Scientist: The target is an (S)-ureidoglycine aminohydrolase cupin domain-containing protein from Actinomycetes: MTALQPNGVLRAAHVPVELVDVPADQSVAGRPQTGSVELGTLGEVEVGIWEMTEGTMTDVESDEIFVVLSGRATVEFADGTEPLTLVAGDVVRLAEGARTTWTVTERLRKIYLT

The starting nanobody, numbered sequentially, is: QVQLVESGGGSVQAGGSLRLSCAASGSTSRIHAMGWFRQAPGKEREGVAALVVSVGITYYADSVKGRFTVSLDNAKNTVYLQMNSLKPEDTALYYCAAPNKSQNGYLLPRQYKYWGQGTQVTVSA

The predicted pose of the binder on its target:
């Protein structure tokens, strides 16, 4: 059980996340794995942890803000938006419906709010 | 938060067609995608089709490609599953579902948080 308790703390870098292979139709290279764990909600906003191993995949994004805890990745956008290069400490907003390609070069862990 | 109600199930002969509906209500602004799943007796729940609401991108299980079509009526907050060329192996309880957050794998049941109660589809030989 990994829920964030009232007046509590979680060591987000050490929360276990079960990883599974990205489905073949979203996996581009390197057979990346992903997973997430919900930590709780603040009002209607879900807060959780997401993790991806090295590799390349495609996705269609939810409206979210995230903070990178660790790792290194590039996010490309199908609509031509300039790619993001992400490292620990970066704060990112993703628009609902954005079609992305994630290339992770160092296993990436983020806290998301959506 | 989100309530999902399936309808449109029934009995049909092999080769026939059915159209399932899934009406969403409640806090529908959080709905990123809608998925259709099925569970036959003695089997695990499996993904059938899914649709990303904002952009209309769809995913289909290999077993239903070319026979099933998922679509959305935004005005009614309703997702449909058109099932053509039905086979006895399509017999199952059909569920619609919605995730809180999209992860990879729109056809994976573990990606979905909200579930309807299901509607039965029976296909006779």

Colleague: All structures and binding effects here are predicted by computation rather than measured.

Scientist: The first round makes p.His32Ile and p.Val55Thr in the binder's CDR1 and CDR2. His32 hydrogen-bonds to the target's Glu96 and Val60 backbone, while Val55 rests against Gly97. What happens?

Colleague: The pair is predicted to destabilize the complex severely, leaving no reliable pose. Isoleucine cannot make histidine's hydrogen bonds, which may explain it. The starting design remains the parent.

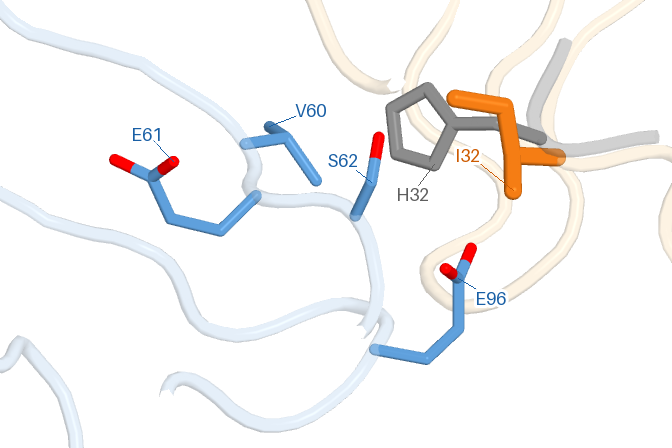
The p.His32Ile variant is overlaid on the earlier pose near Val60, Glu61, Ser62 and Glu96, with the old side chain gray, the new orange and target residues blue. In every panel, a dashed line is a polar contact in that particular model; the discussion ignores those that don't recur across predictions.

Scientist: What about p.Ile57Glu and p.Asn104Phe? Ile57 touches target Val60 and Arg99; Asn104, in CDR3, hydrogen-bonds to target Thr34 and Asp59.

Colleague: They are predicted to destabilize the complex and are dropped. Glu57 forms a salt bridge with Arg99, and Phe104 meets target Pro23 and Thr34, but that apparently cannot repay the lost contacts.

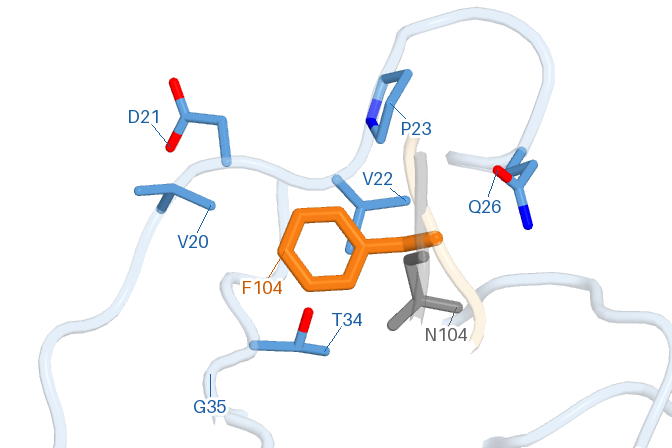
Here p.Asn104Phe appears with target Pro23, Gln26 and Thr34.

Scientist: And p.Lys101Tyr with p.Asn104Ala? Lys101, also in CDR3, pairs with target Glu64 but sits near the like-charged Lys110.

Colleague: This combination is predicted to stabilize the complex and becomes the parent. Tyr101 packs against target Trp50, Tyr112 and Thr114 and hydrogen-bonds to Glu64 and Lys110. Ala104 touches target Val22 and Met57, binding Asp59 through its backbone. Aromatic packing and relief of charge repulsion could both contribute.

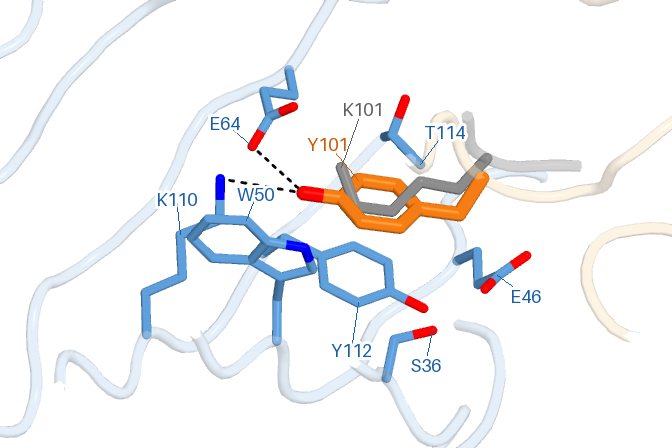
Target Trp50, Glu64, Lys110 and Tyr112 surround p.Lys101Tyr.

Scientist: Next are p.His32Asn and p.Ala104Tyr, replacing the histidine at target Val60 and Glu96 and the alanine against Met57.

Colleague: Strong destabilization is predicted, with no dependable pose, so both are discarded. Asparagine may not reproduce histidine's contacts, or tyrosine may be too bulky.

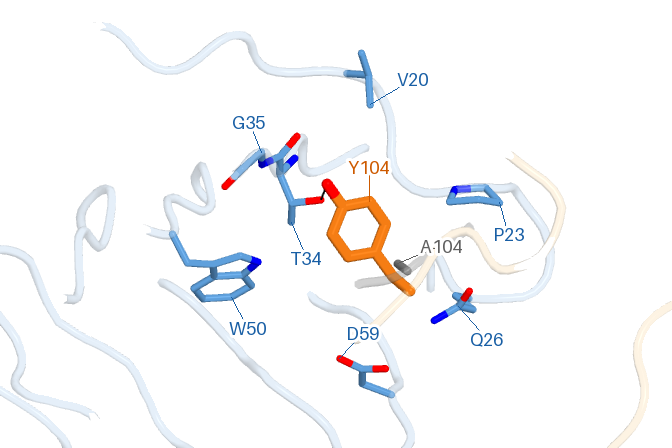
The p.Ala104Tyr mutation is shown with target Pro23, Thr34 and Asp59.

Scientist: How about p.Val52Ile in CDR2 and p.Asn100Leu in CDR3? Val52 touches target Val60, and Asn100 hydrogen-bonds to target Glu46.

Colleague: These are predicted to stabilize the complex and are carried forward. Both pack against the same partners, and binder Ser54 regains a hydrogen bond to target Glu96. Isoleucine's extra carbon might improve the hydrophobic fit, though neither mutation is isolated.

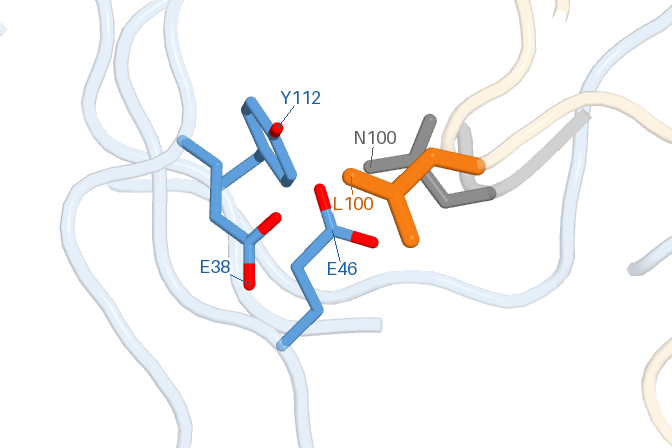
Target Glu38, Glu46 and Tyr112 accompany p.Asn100Leu.

Scientist: Then come p.Pro99Thr and p.Gln111Asn, at CDR3 positions without any persistent target contact.

Colleague: The prediction is a more stable complex, making this the parent. Neither new residue holds the target either, although binder Arg30 gains a salt bridge to target Glu44. The loop may shift, but contacts alone don't explain the gain.

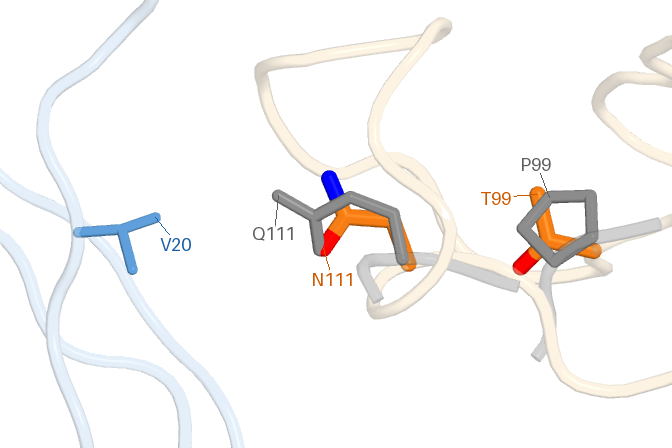
Both p.Pro99Thr and p.Gln111Asn are drawn with target Val20.

Scientist: What of p.His32Lys and p.Tyr101Phe? His32 still bonds to target Val60 and Glu96, and Tyr101 lies against Glu64, Tyr112 and Thr114.

Colleague: Together they are predicted to destabilize the complex greatly, so the parent stays. Phe101 keeps its aromatic packing, whereas Lys32 reaches the target backbone but loses Glu96, as does binder Ser54. That makes lysine the likelier cause.

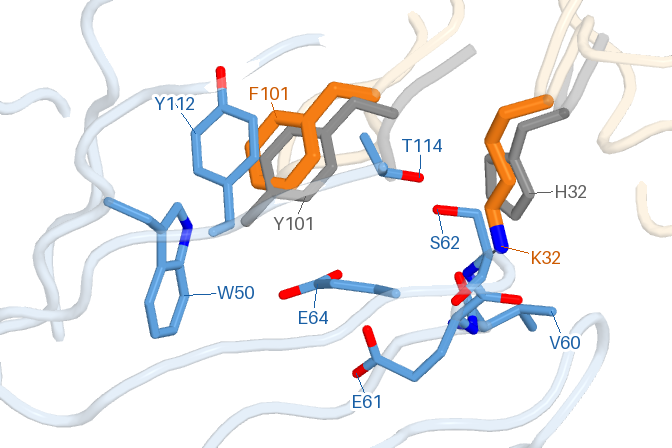
The mutations p.His32Lys and p.Tyr101Phe appear with target Trp50, Val60, Glu61 and Tyr112.

Scientist: Now p.Leu100Asn and p.Gln103Asn. Leu100 only grazes target Ser62 and Thr114, while Gln103 hydrogen-bonds to target Ser36.

Colleague: Predicted stability is essentially unchanged, and the parent is retained. Asn103 keeps the Ser36 bond and Asn100 stays peripheral, suggesting that leucine is not essential there.

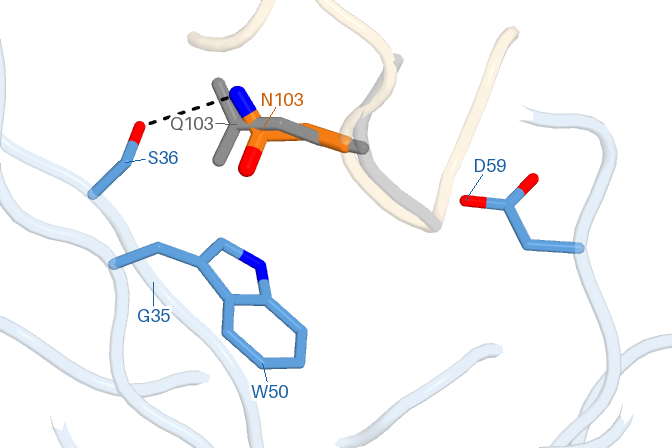
Here p.Gln103Asn sits among target Ser36, Trp50 and Asp59.

Scientist: Suppose p.Tyr101Phe, at the target's Tyr112 patch, comes with p.Ser102Gly? Ser102 hydrogen-bonds to target Glu61 and Ser62.

Colleague: That is predicted to stabilize the complex, giving a new parent. Phe101 packs against target Trp50, Tyr112 and Thr114, so the hydroxyl seems dispensable. Gly102 keeps a backbone bond to Ser62, and its flexibility may let binder Ala104 restore its bond to target Asp59.

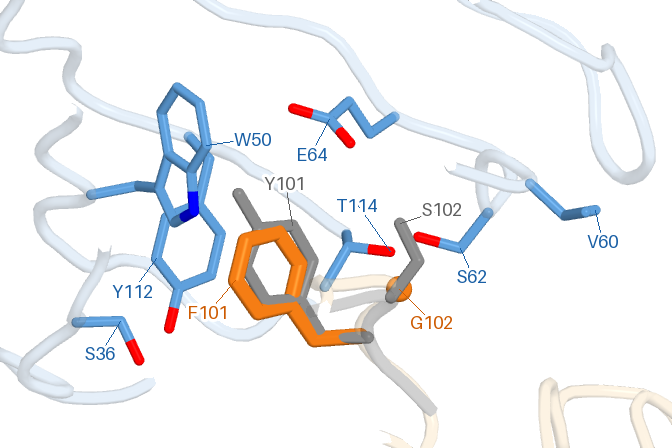
Target Trp50, Ser62 and Tyr112 frame p.Tyr101Phe and p.Ser102Gly.

Scientist: And p.His32Arg with p.Arg110Tyr? His32 lies against target Val60, Glu61, Ser62 and Glu96; Arg110, in CDR3, touches target Val20 and bonds to the Glu18 backbone.

Colleague: A large destabilization is predicted, with no trustworthy pose, and neither is kept. Every His32 replacement has fared badly, though always alongside another mutation. Its compact, hydrogen-bonding ring probably matters more than positive charge.

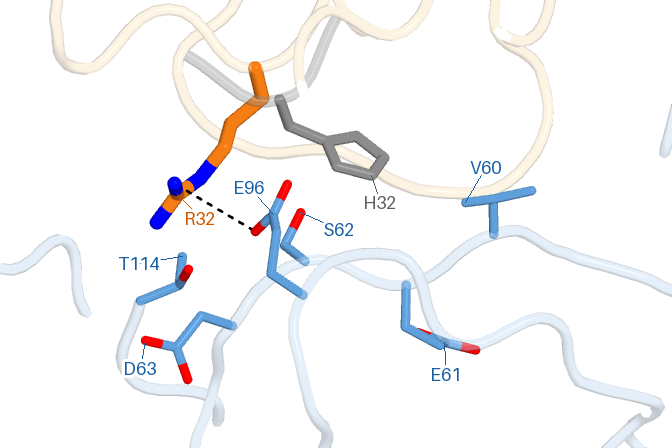
The p.His32Arg mutation appears beside target Val60, Glu61, Ser62 and Glu96.

Scientist: What about p.Arg30Asn and p.Gly102Asp? Arg30, in CDR1, binds target Glu44 and the Thr114 backbone, and Gly102 bonds to Ser62.

Colleague: They are predicted to destabilize the complex sharply and are rejected. Asn30 loses the salt bridge, while Asp102 brings negative charge close to target Asp59, Glu61 and Glu64. Both effects are plausibly costly.

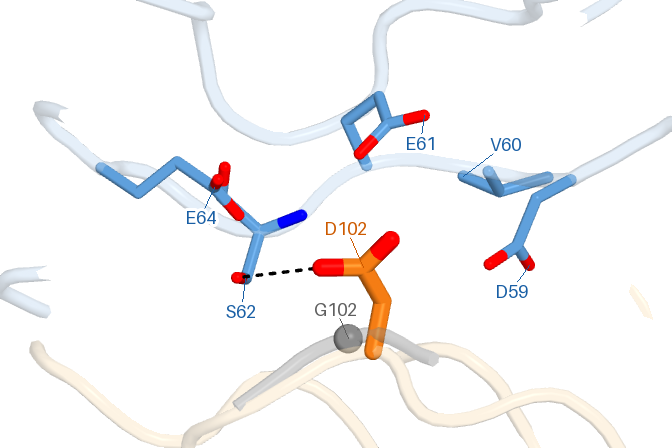
Target Asp59, Glu61, Ser62 and Glu64 surround p.Gly102Asp.

Scientist: Next, p.Ser54Val and p.Leu100Glu. Ser54, in CDR2, hydrogen-bonds to target Glu96, and Leu100 makes only glancing contact.

Colleague: The complex is predicted to lose stability, so the parent stands. Val54 touches Glu96 without a hydroxyl to bond with, and Glu100 probably repels target Glu46.

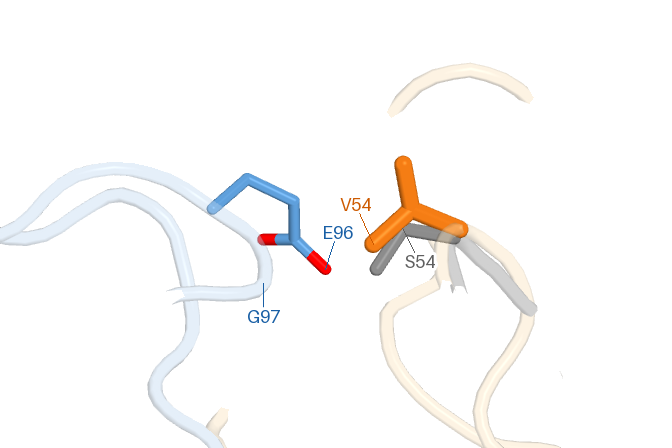
Here p.Ser54Val is drawn with target Glu96 and Gly97.

Scientist: How do p.Ser54Leu and p.Phe101Pro fare? They replace that same serine and the ring against target Trp50, Tyr112 and Thr114.

Colleague: Predictions show a heavily destabilized complex, and both are dropped. Leu54 cannot hydrogen-bond to Glu96 either, and Pro101 hardly reaches the target. Losing the ring probably accounts for much of the drop.

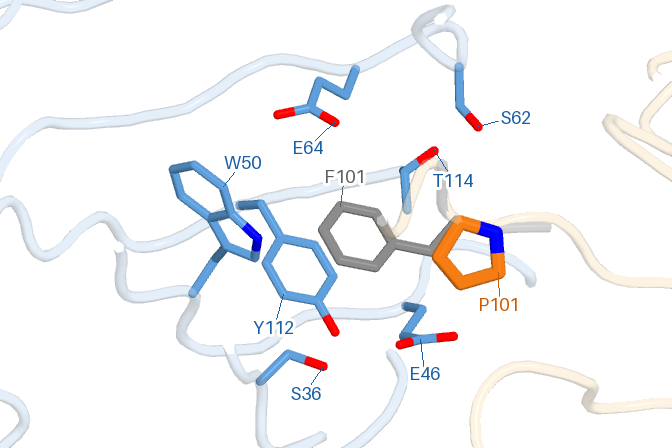
Target Trp50, Tyr112 and Thr114 are shown around p.Phe101Pro.

Scientist: Then p.Tyr106Phe and p.Arg110Lys? Tyr106, in CDR3, touches target Gln26 and hydrogen-bonds to Asp59 and the Val60 backbone; Arg110 bonds to the Glu18 backbone.

Colleague: Although conservative, they are predicted to destabilize the complex and are not adopted. Phe106 still touches Gln26 and Lys110 still touches target Val20, but those hydrogen bonds disappear, which likely explains the loss.

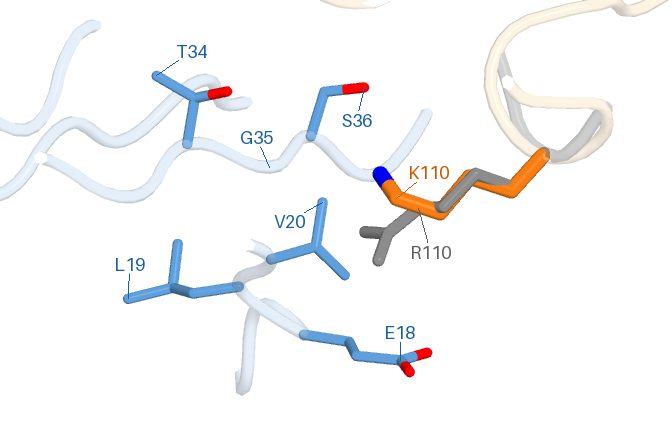
The p.Arg110Lys mutation lies near target Glu18, Leu19 and Val20.

Scientist: What of p.Ser27Thr and p.Ile57Arg? Ser27, in CDR1, skims target Glu44, and Ile57 packs against target Arg99.

Colleague: Destabilization is predicted, leaving the parent in place. Thr27 remains marginal, while Arg57 leaves Arg99 and just brushes target Asp25. Both charges tried at position 57 accompany losses, so hydrophobic packing may suit it better.

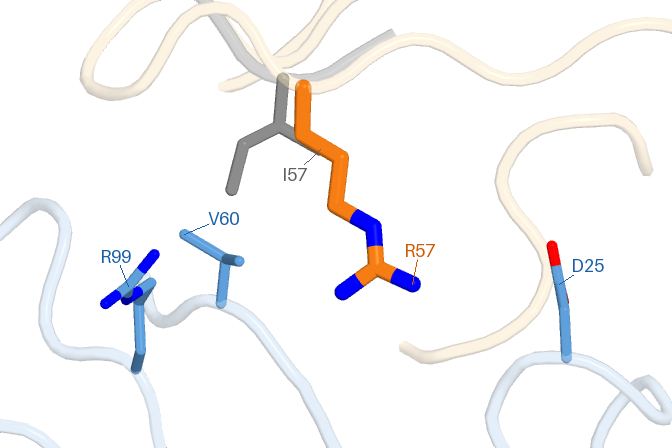
Here p.Ile57Arg appears with target Asp25, Val60 and Arg99.

Scientist: And p.Phe101Ile with p.Tyr106Phe, replacing the ring against target Trp50 and the hydroxyl bonding to Asp59 and Val60?

Colleague: The pair is predicted to destabilize the complex substantially and is discarded. Both new residues make only faint contact. Hydrophobicity alone seems insufficient at 101, where a flat ring appears to fit best.

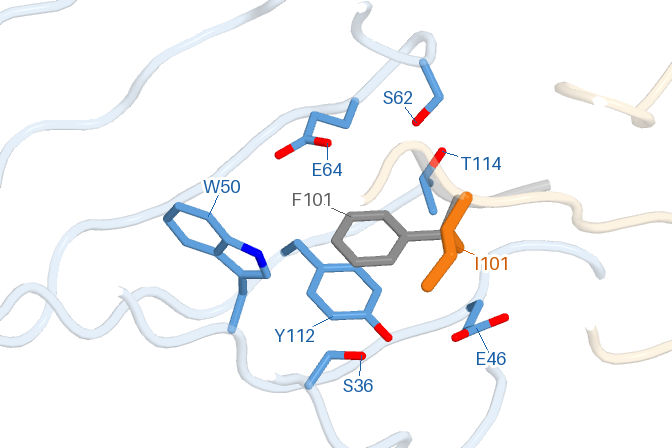
Target Trp50, Tyr112 and Thr114 flank p.Phe101Ile.

Scientist: Which design comes out best overall?

Colleague: The parent from round nine, carrying p.Val52Ile, p.Pro99Thr, p.Asn100Leu, p.Lys101Phe, p.Ser102Gly, p.Asn104Ala and p.Gln111Asn. It has a confidently modelled interface and is predicted to form a far more stable complex than the start: QVQLVESGGGSVQAGGSLRLSCAASGSTSRIHAMGWFRQAPGKEREGVAALIVSVGITYYADSVKGRFTVSLDNAKNTVYLQMNSLKPEDTALYYCAATLFGQAGYLLPRNYKYWGQGTQVTVSA

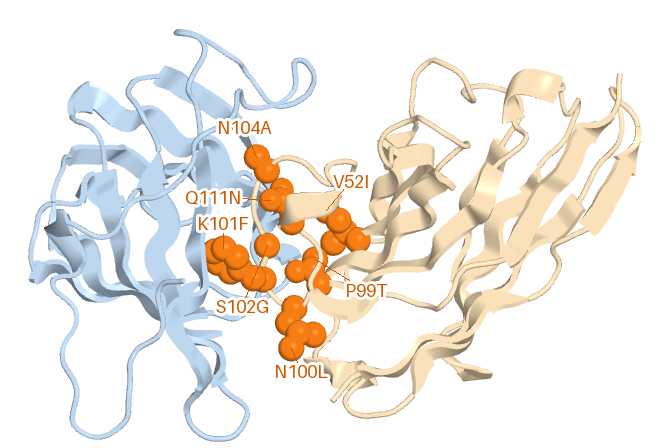
The whole final complex shows the target in pale blue, the binder in pale orange and the changed side chains as orange spheres.

Scientist: So what does this target want from a binder?

Colleague: The predictions favor an aromatic ring at binder position 101 against target Trp50, Tyr112 and Thr114, with small residues at 102 and 104 bonding through their backbones to Ser62 and Asp59. The binder's His32, Ser54 and Tyr106 supply hydrogen bonds to the target's Glu96, Val60 and Asp59. Arginines at 30 and 110 hold target Glu44 and Glu18, while isoleucines at 52 and 57 pack against Val60 and Arg99.

Since the mutations came in pairs, individual roles remain inferences. Still, the predictions argue against replacing His32, removing the hydroxyls at 54 and 106, adding bulk at 104, charging position 57, or placing acids at 100 and 102 beside this already acidic surface.